# Nanobody mutations against a mycobacterial haemophore

The target is a haemophore haem-binding domain-containing protein from Mycobacteriaceae.

Target sequence: MRRGMFGVPLLATTVLMSLINAPMAAAGDNDCALLLPAADQLEAVFNEIAPRGTPPWVAAQVRAPLSPLHNLSSPPGIDLRIRSNMVASQIDNGDPYRPATPERLASDLAKARDLLVAVREWCAP

Starting nanobody, numbered sequentially along the chain: QLQLVESGGGLVQAGGSMRLSCAASRNVDIIVMGWHRQAPGKQRELVAKIVDEYTFYADSVKGRFTISRDNTKNTVYLQMNSLKVEDTAVYYCAATFRGQSQTYWGQGTQVTVSS

Modelled complex:
Amino acid sequence: MRRGMFGVPLLATTVLMSLINAPMAAAGDNDCALLLPAADQLEAVFNEIAPRGTPPWVAAQVRAPLSPLHNLSSPPGIDLRIRSNMVASQIDNGDPYRPATPERLASDLAKARDLLVAVREWCAP
Amino acid sequence: QLQLVESGGGLVQAGGSMRLSCAASRNVDIIVMGWHRQAPGKQRELVAKIVDEYTFYADSVKGRFTISRDNTKNTVYLQMNSLKVEDTAVYYCAATFRGQSQTYWGQGTQVTVSS
Repeated sequence: MRRGMFGVPLLATTVLMSLINAPMAAAGDNDCALLLPAADQLEAVFNEIAPRGTPPWVAAQVRAPLSPLHNLSSPPGIDLRIRSNMVASQIDNGDPYRPATPERLASDLAKARDLLVAVREWCAP
Repeated sequence: QLQLVESGGGLVQAGGSMRLSCAASRNVDIIVMGWHRQAPGKQRELVAKIVDEYTFYADSVKGRFTISRDNTKNTVYLQMNSLKVEDTAVYYCAATFRGQSQTYWGQGTQVTVSS
């Protein structure tokens, strides 16, 4: 895969050889089994968001698809998780350092939609 | 209608370099731009693409090819170094607009690598 696993130091390389014995799907393939269902769920929720009138409880619906997304190695997947959480916090005003405004919600949502495209392209055959 | 115009193909010796360009005919909200290739008797395959800020490369070209984009000119470039005979193919530019699933294709440009 184009990410290259150039772990440098030490005796850790011996442990990595043990992991190689399982057929490691490329790191993107493992991420994609988690990312693609989450992306579908996120797109559906994003379609319900109106920057000027989204109830705060919709924030939980944005966060729910993110819960399985841990230990990701794909850059667009990591960024999708982060930006989607920012969208949720703009809905429920959950970040005191970034007060919710319709303009910030619209901007975060647009970026999250671009990241959905990037995740799907990353995972495309 | 969007038109994609490729340029830069031709004949080159193995080990050489070549740069392909692809310009979109209008300034639109393009989210994906990239290059595919099709060798005789083979299926079309991804070579490289840019999605937003993320670049993707086929394993067979990683380290030898570099994709880049100039948004002020709506142009994507493919710099091909250390060319091999196996790189001989028709290279197609591809683009997708934000909010659309349809991929638009250029007419293709022939790249021939001779030994």

All structures, and all verdicts on whether a mutation helps, harms or preserves binding, are computed rather than measured.

## F56->S

Binder F56, in CDR2, rests against target E121 and W122. What happens when serine replaces it?

Result: The mutant ranks far lower than the starting design, which remains the running best. No reliable pose emerges, probably because serine is too small to cover the surface the ring occupies.

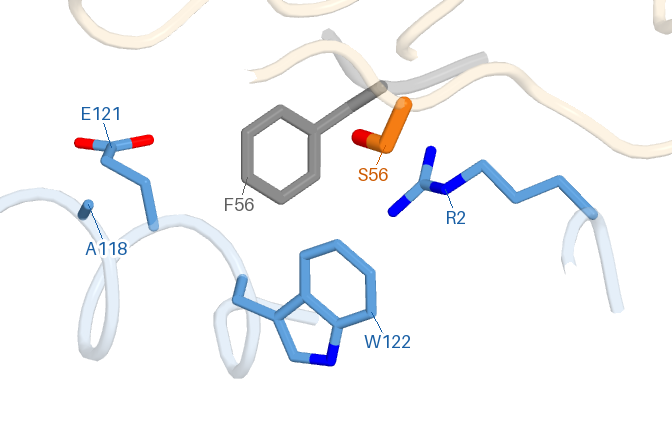
F56->S laid onto the earlier pose, with the old side chain gray, the new one orange and target R2, A118, E121 and W122 blue. Here and below, any dashes link polar atoms that lie close in one sampled model; the text goes by what most predictions agree on, which may be fewer bonds.

## F56->E

How does glutamate, longer than serine and negatively charged, fare in place of the same ring beside target E121 and W122?

Result: The predicted effect is strongly negative, and the binder cannot be placed with confidence. Besides losing the aromatic contact, it may be repelled by the like charge of E121.

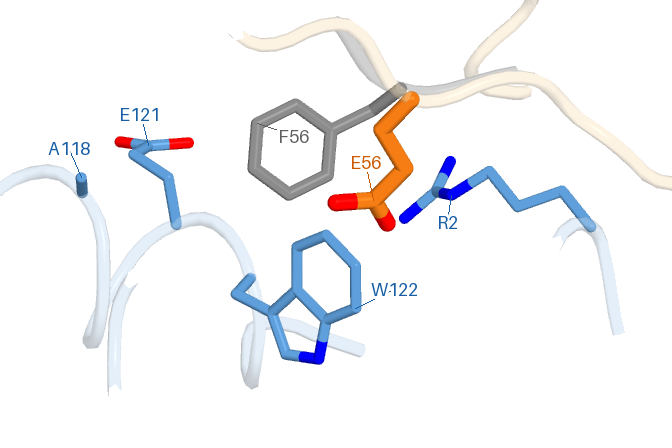
F56->E laid onto the earlier pose, near target A118, E121 and W122.

## R98->N

In CDR3, binder R98 lies against target D114 and forms a salt bridge with it. What does asparagine do here?

Result: This mutant ranks far lower and has no dependable pose. A short, neutral amide cannot reproduce the charge pairing, which likely helps anchor the starting design.

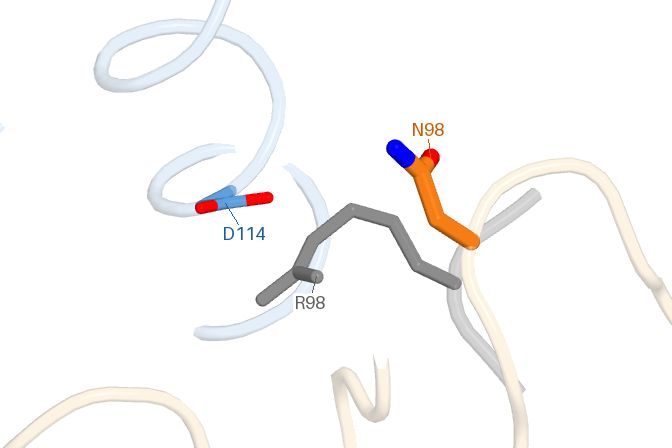
R98->N beside target D114.

## R98->Y

Tyrosine offers more bulk than asparagine. What follows when it replaces binder R98, the salt-bridge partner of target D114?

Result: Again the predicted effect is strongly negative, with the binder's placement uncertain. Size alone apparently cannot substitute for arginine's charge and flexible reach.

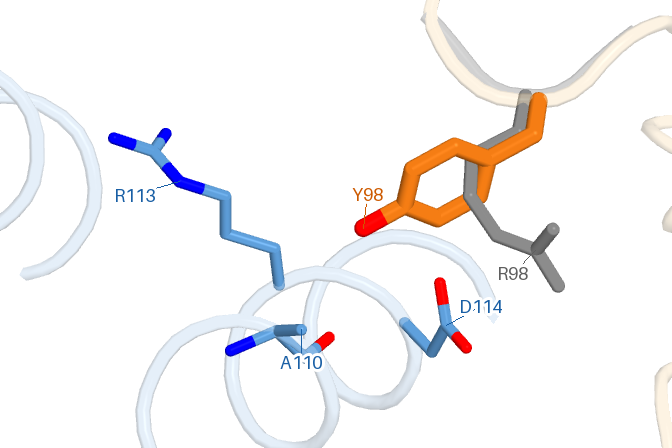
R98->Y laid onto the earlier pose, near target A110, R113 and D114.

## F56->K

Lysine exchanges the ring of binder F56, which contacts target E121 and W122, for a flexible, positively charged chain. How does this mutant compare?

Result: It ranks far higher and becomes the running best. K56 still lies against W122 and adds hydrogen bonds to the backbone of target A27 and W122. Lysine plausibly does two jobs: its hydrocarbon stem covers the tryptophan while its amine reaches backbone carbonyls.

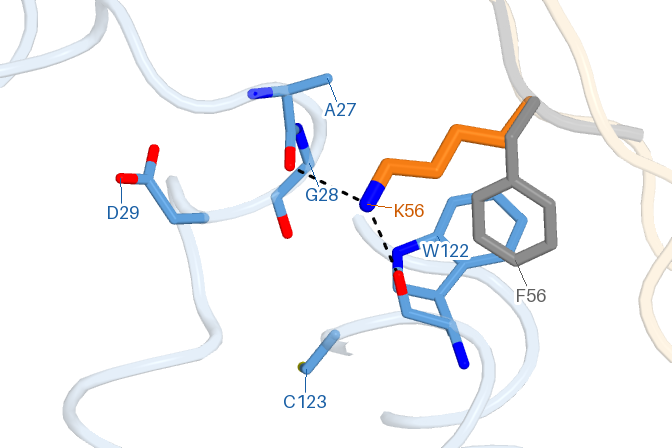
F56->K, with the old binder laid onto the new pose, near target A27, D29, W122 and C123.

## T55->P

With K56 carried forward, neighbouring binder T55 only grazes target W122. What is the effect of proline?

Result: The predicted effect is positive, and P55 joins K56 in the running best. Proline also just brushes W122, so contacts do not explain the gain. Its ring restricts the backbone and may hold CDR2 in a suitable shape.

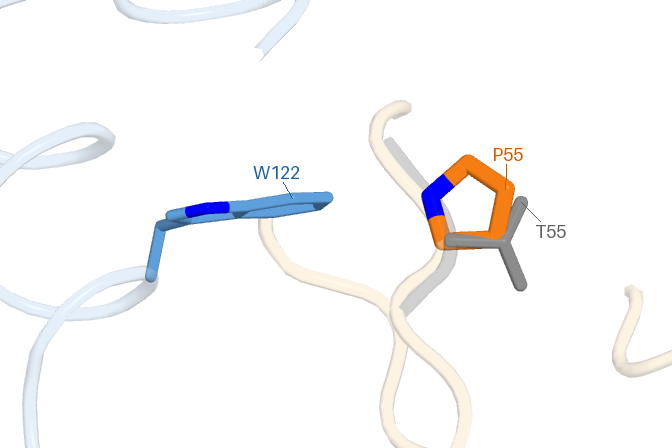
T55->P beside target W122.

## V51->G

Binder V51, in CDR2, sits against the helical target residues A118 and E121. What if glycine removes its side chain?

Result: The mutant ranks far lower. G51 hardly reaches E121, and binder I31 loses its contacts with target V117 and E121. Valine probably fills space against the helix and helps seat nearby CDR1.

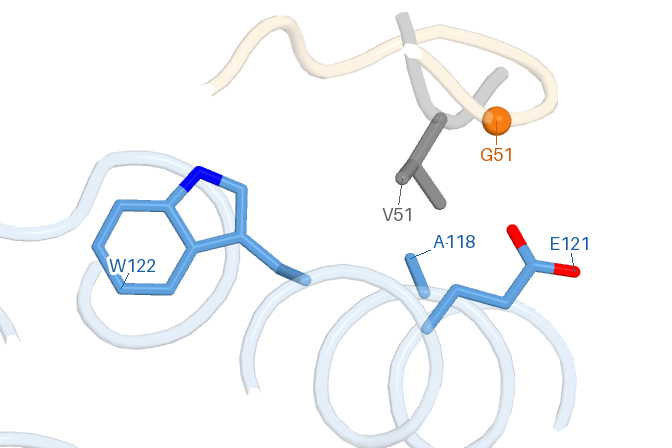
V51->G near target A118, E121 and W122.

## Y54->M

Binder Y54, also in CDR2, nestles against target P75, P76, D79, L115 and W122, and hydrogen-bonds to D79. How does methionine fare?

Result: A large negative effect is predicted. M54 keeps P75, P76 and W122 but loses L115 and D79, including the hydrogen bond. A hydrophobic chain seems to do only part of tyrosine's job.

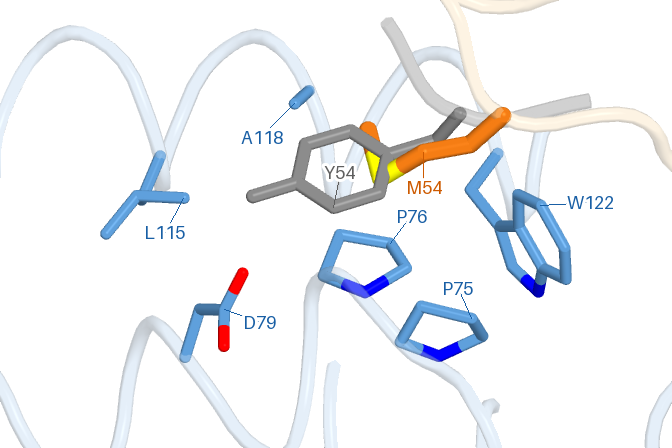
Y54->M among target P75, P76, D79, L115 and W122.

## Y54->R

Binder Y54 touches acidic target D79 as well as the prolines, L115 and W122. What does arginine bring to this spot?

Result: It ranks far lower. R54 forms a salt bridge with D79 and retains P75, P76 and W122, but not L115. The charge pair likely fails to compensate for losing a flat ring in largely nonpolar surroundings.

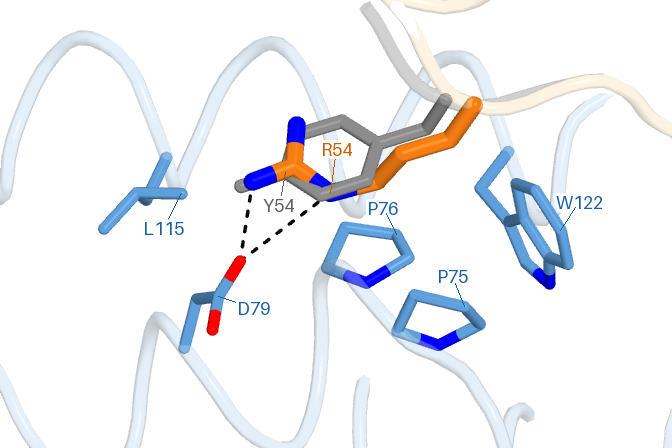
Y54->R among target P75, P76, D79, L115 and W122.

## K56->F

In the running best, binder K56 lies along target W122 and hydrogen-bonds to its backbone. What happens if phenylalanine returns, now beside binder P55?

Result: The predicted effect is strongly negative. F56 touches W122 without the hydrogen bond, and binder I31 loses contact with target E121. This suggests that lysine's amine matters beyond simple packing.

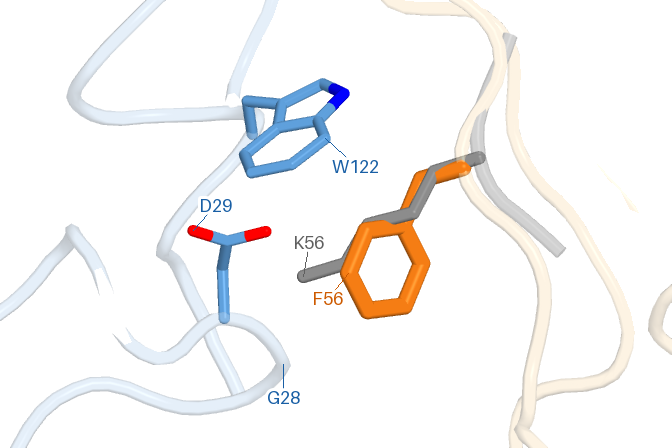
K56->F near target G28, D29 and W122.

## K56->Y

Tyrosine combines a ring with a hydrogen-bond donor. How does it compare with binder K56, which both touches and bonds to target W122?

Result: This mutant ranks far lower. Y56 contacts W122 but makes no bond to its backbone, perhaps because the rigid ring cannot aim its hydroxyl at the carbonyl.

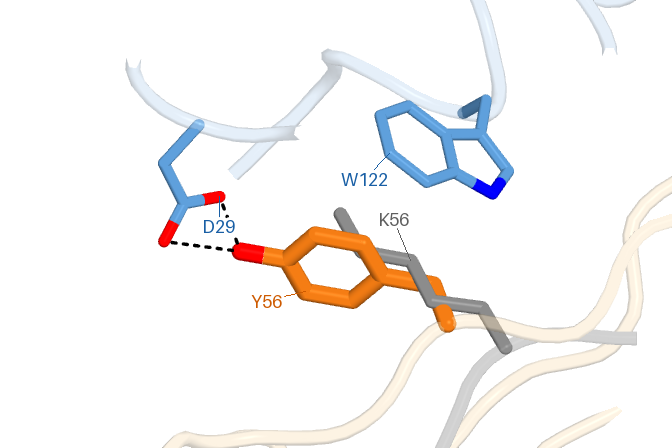
K56->Y near target D29 and W122.

## K56->I

What if isoleucine, branched and nonpolar, takes the place of binder K56 against target W122?

Result: The predicted effect is large and negative. I56 contacts target E121 and W122 without the backbone bond, and the pose shifts. Binder K49 trades its E121 backbone bond and W122 contact for a salt bridge with E121. Binder I31 moves from target E121 to D114, and binder V51 gains target V117. These new contacts apparently do not make up for those lost.

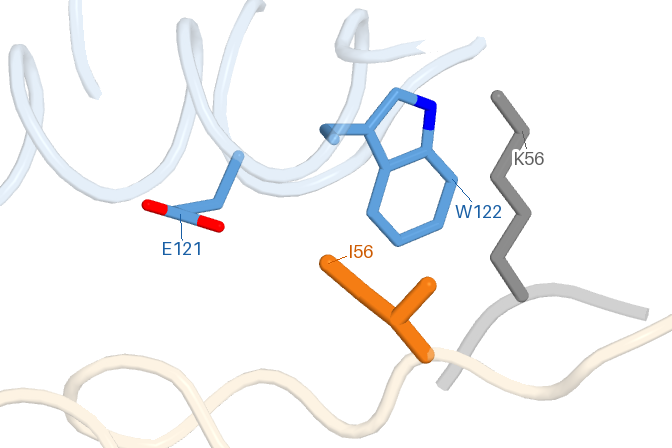
K56->I near target E121 and W122.

## T96->R

Binder T96, in CDR3, has no consistent contact with the target. What does a long, positive arginine change?

Result: The mutant ranks about the same, so the running best keeps T96. R96 forms a salt bridge with target E121, while binder V32 loses its contact with that residue. The gain and loss may cancel.

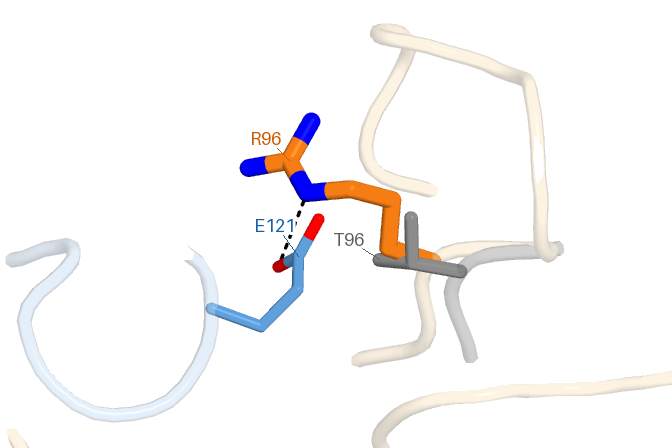
T96->R beside target E121.

## K49->V

Binder K49, in CDR2, hydrogen-bonds to the backbone of target E121 and A124 and leans on W122. How does valine perform?

Result: It ranks far lower, with no trustworthy pose. Valine lacks both the reach and the donor group that probably secure the binder at the end of this target helix.

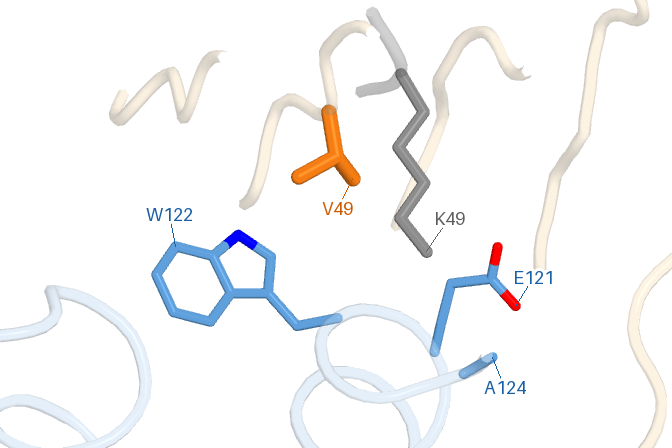
K49->V near target E121, W122 and A124.

## K49->H

Histidine can donate hydrogen bonds. What happens when it replaces binder K49 at the backbone of target E121 and A124?

Result: The predicted effect is strongly negative, and the binding arrangement is unresolved. Shorter and mostly neutral, histidine is presumably a poor match for carbonyls at a helix's C-terminal end, which tend to favor positive charge.

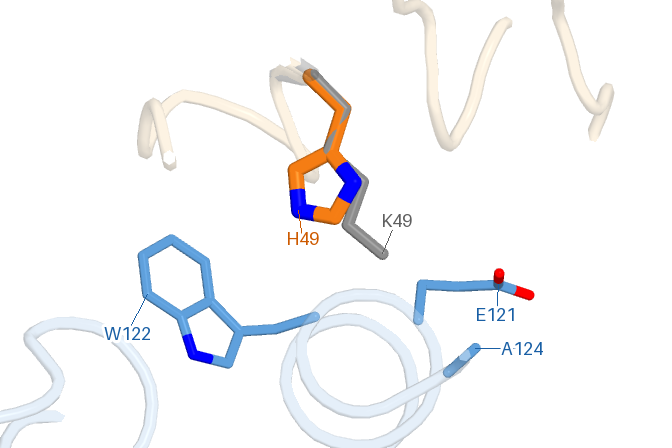
K49->H laid onto the earlier pose, near target E121, W122 and A124.

## P55->A

Binder P55 makes only glancing contact with target W122. What does a change to alanine do?

Result: The mutant ranks lower, although A55 skims W122 in much the same way. Proline's advantage over both alanine and threonine may therefore come from loop rigidity.

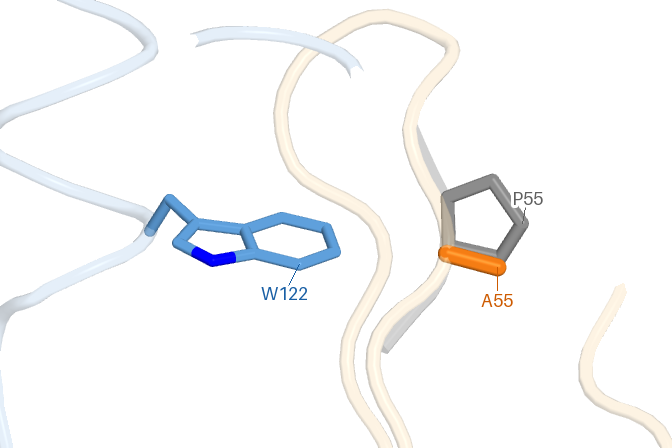
P55->A beside target W122.

## K56->S

Serine carries a hydroxyl on a short side chain. How does it fare where binder K56 touches target W122 and bonds to its backbone?

Result: A strongly negative effect is predicted, and no convincing pose is found. Serine is likely too short for either role, with or without binder P55.

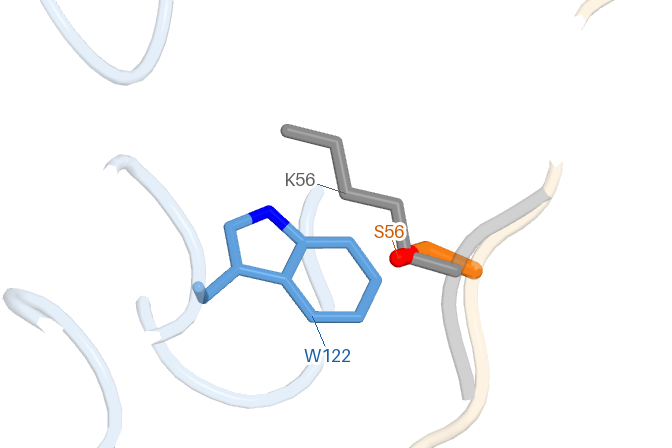
K56->S laid onto the earlier pose, beside target W122.

## T96->K

Binder T96 still lacks a steady partner on the target. What is the effect of lysine there?

Result: This mutant ranks higher and becomes the running best. K96 both lies against target E121 and forms a salt bridge with it, while binder V32 keeps its own E121 contact. Lysine's slimmer tip may fit where arginine's broad one crowds its neighbour.

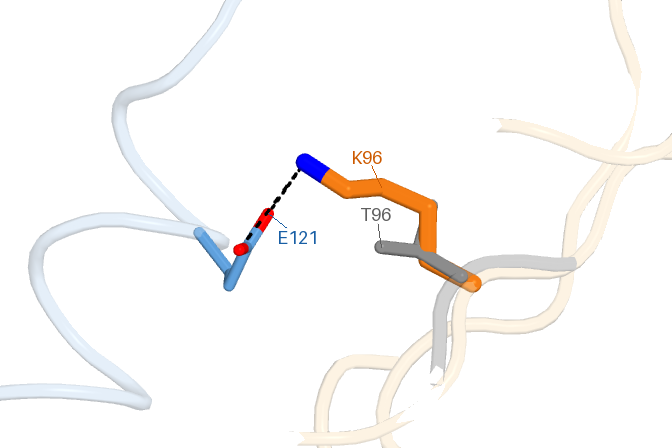
T96->K beside target E121.

## The overall best design

The best design carries F56->K, T55->P and T96->K. It ranks far higher than the start, and its interface is predicted with confidence.

Final sequence: QLQLVESGGGLVQAGGSMRLSCAASRNVDIIVMGWHRQAPGKQRELVAKIVDEYPKYADSVKGRFTISRDNTKNTVYLQMNSLKVEDTAVYYCAAKFRGQSQTYWGQGTQVTVSS

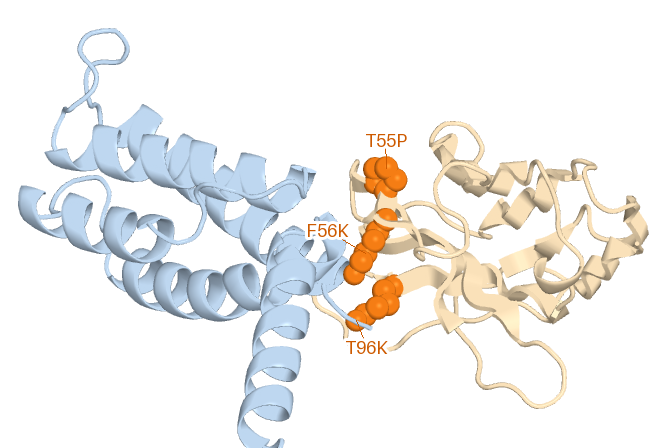
The whole final complex, with the target pale blue, the binder pale orange and binder P55, K56 and K96 as orange spheres.

## What this target wants from a binder

The predictions favor lysines gathered around target E121 and W122. Binder K49 bonds to the backbone of E121, W122 and A124, binder K56 covers W122 and bonds to its backbone, and binder K96 pairs with the charge of E121.

They also favor tyrosine at binder position 54, spanning target P75, P76 and L115 while bonding to D79, and valine at 51 against the helix, supported by binder I31 and V32. Proline is preferred at binder position 55, whose backbone hydrogen-bonds to target W122 in the final model. Binder R98 matters in the starting design and is worth keeping, although its salt bridge to target D114 is not among the final contacts.

The predictions argue against shrinking binder position 51, replacing the ring at 54 with methionine or arginine, putting valine or histidine at 49, or using small, acidic, branched or aromatic residues at 56. A new salt bridge alone does not ensure better predicted binding: it appears to help when the surrounding packing and hydrogen bonds survive.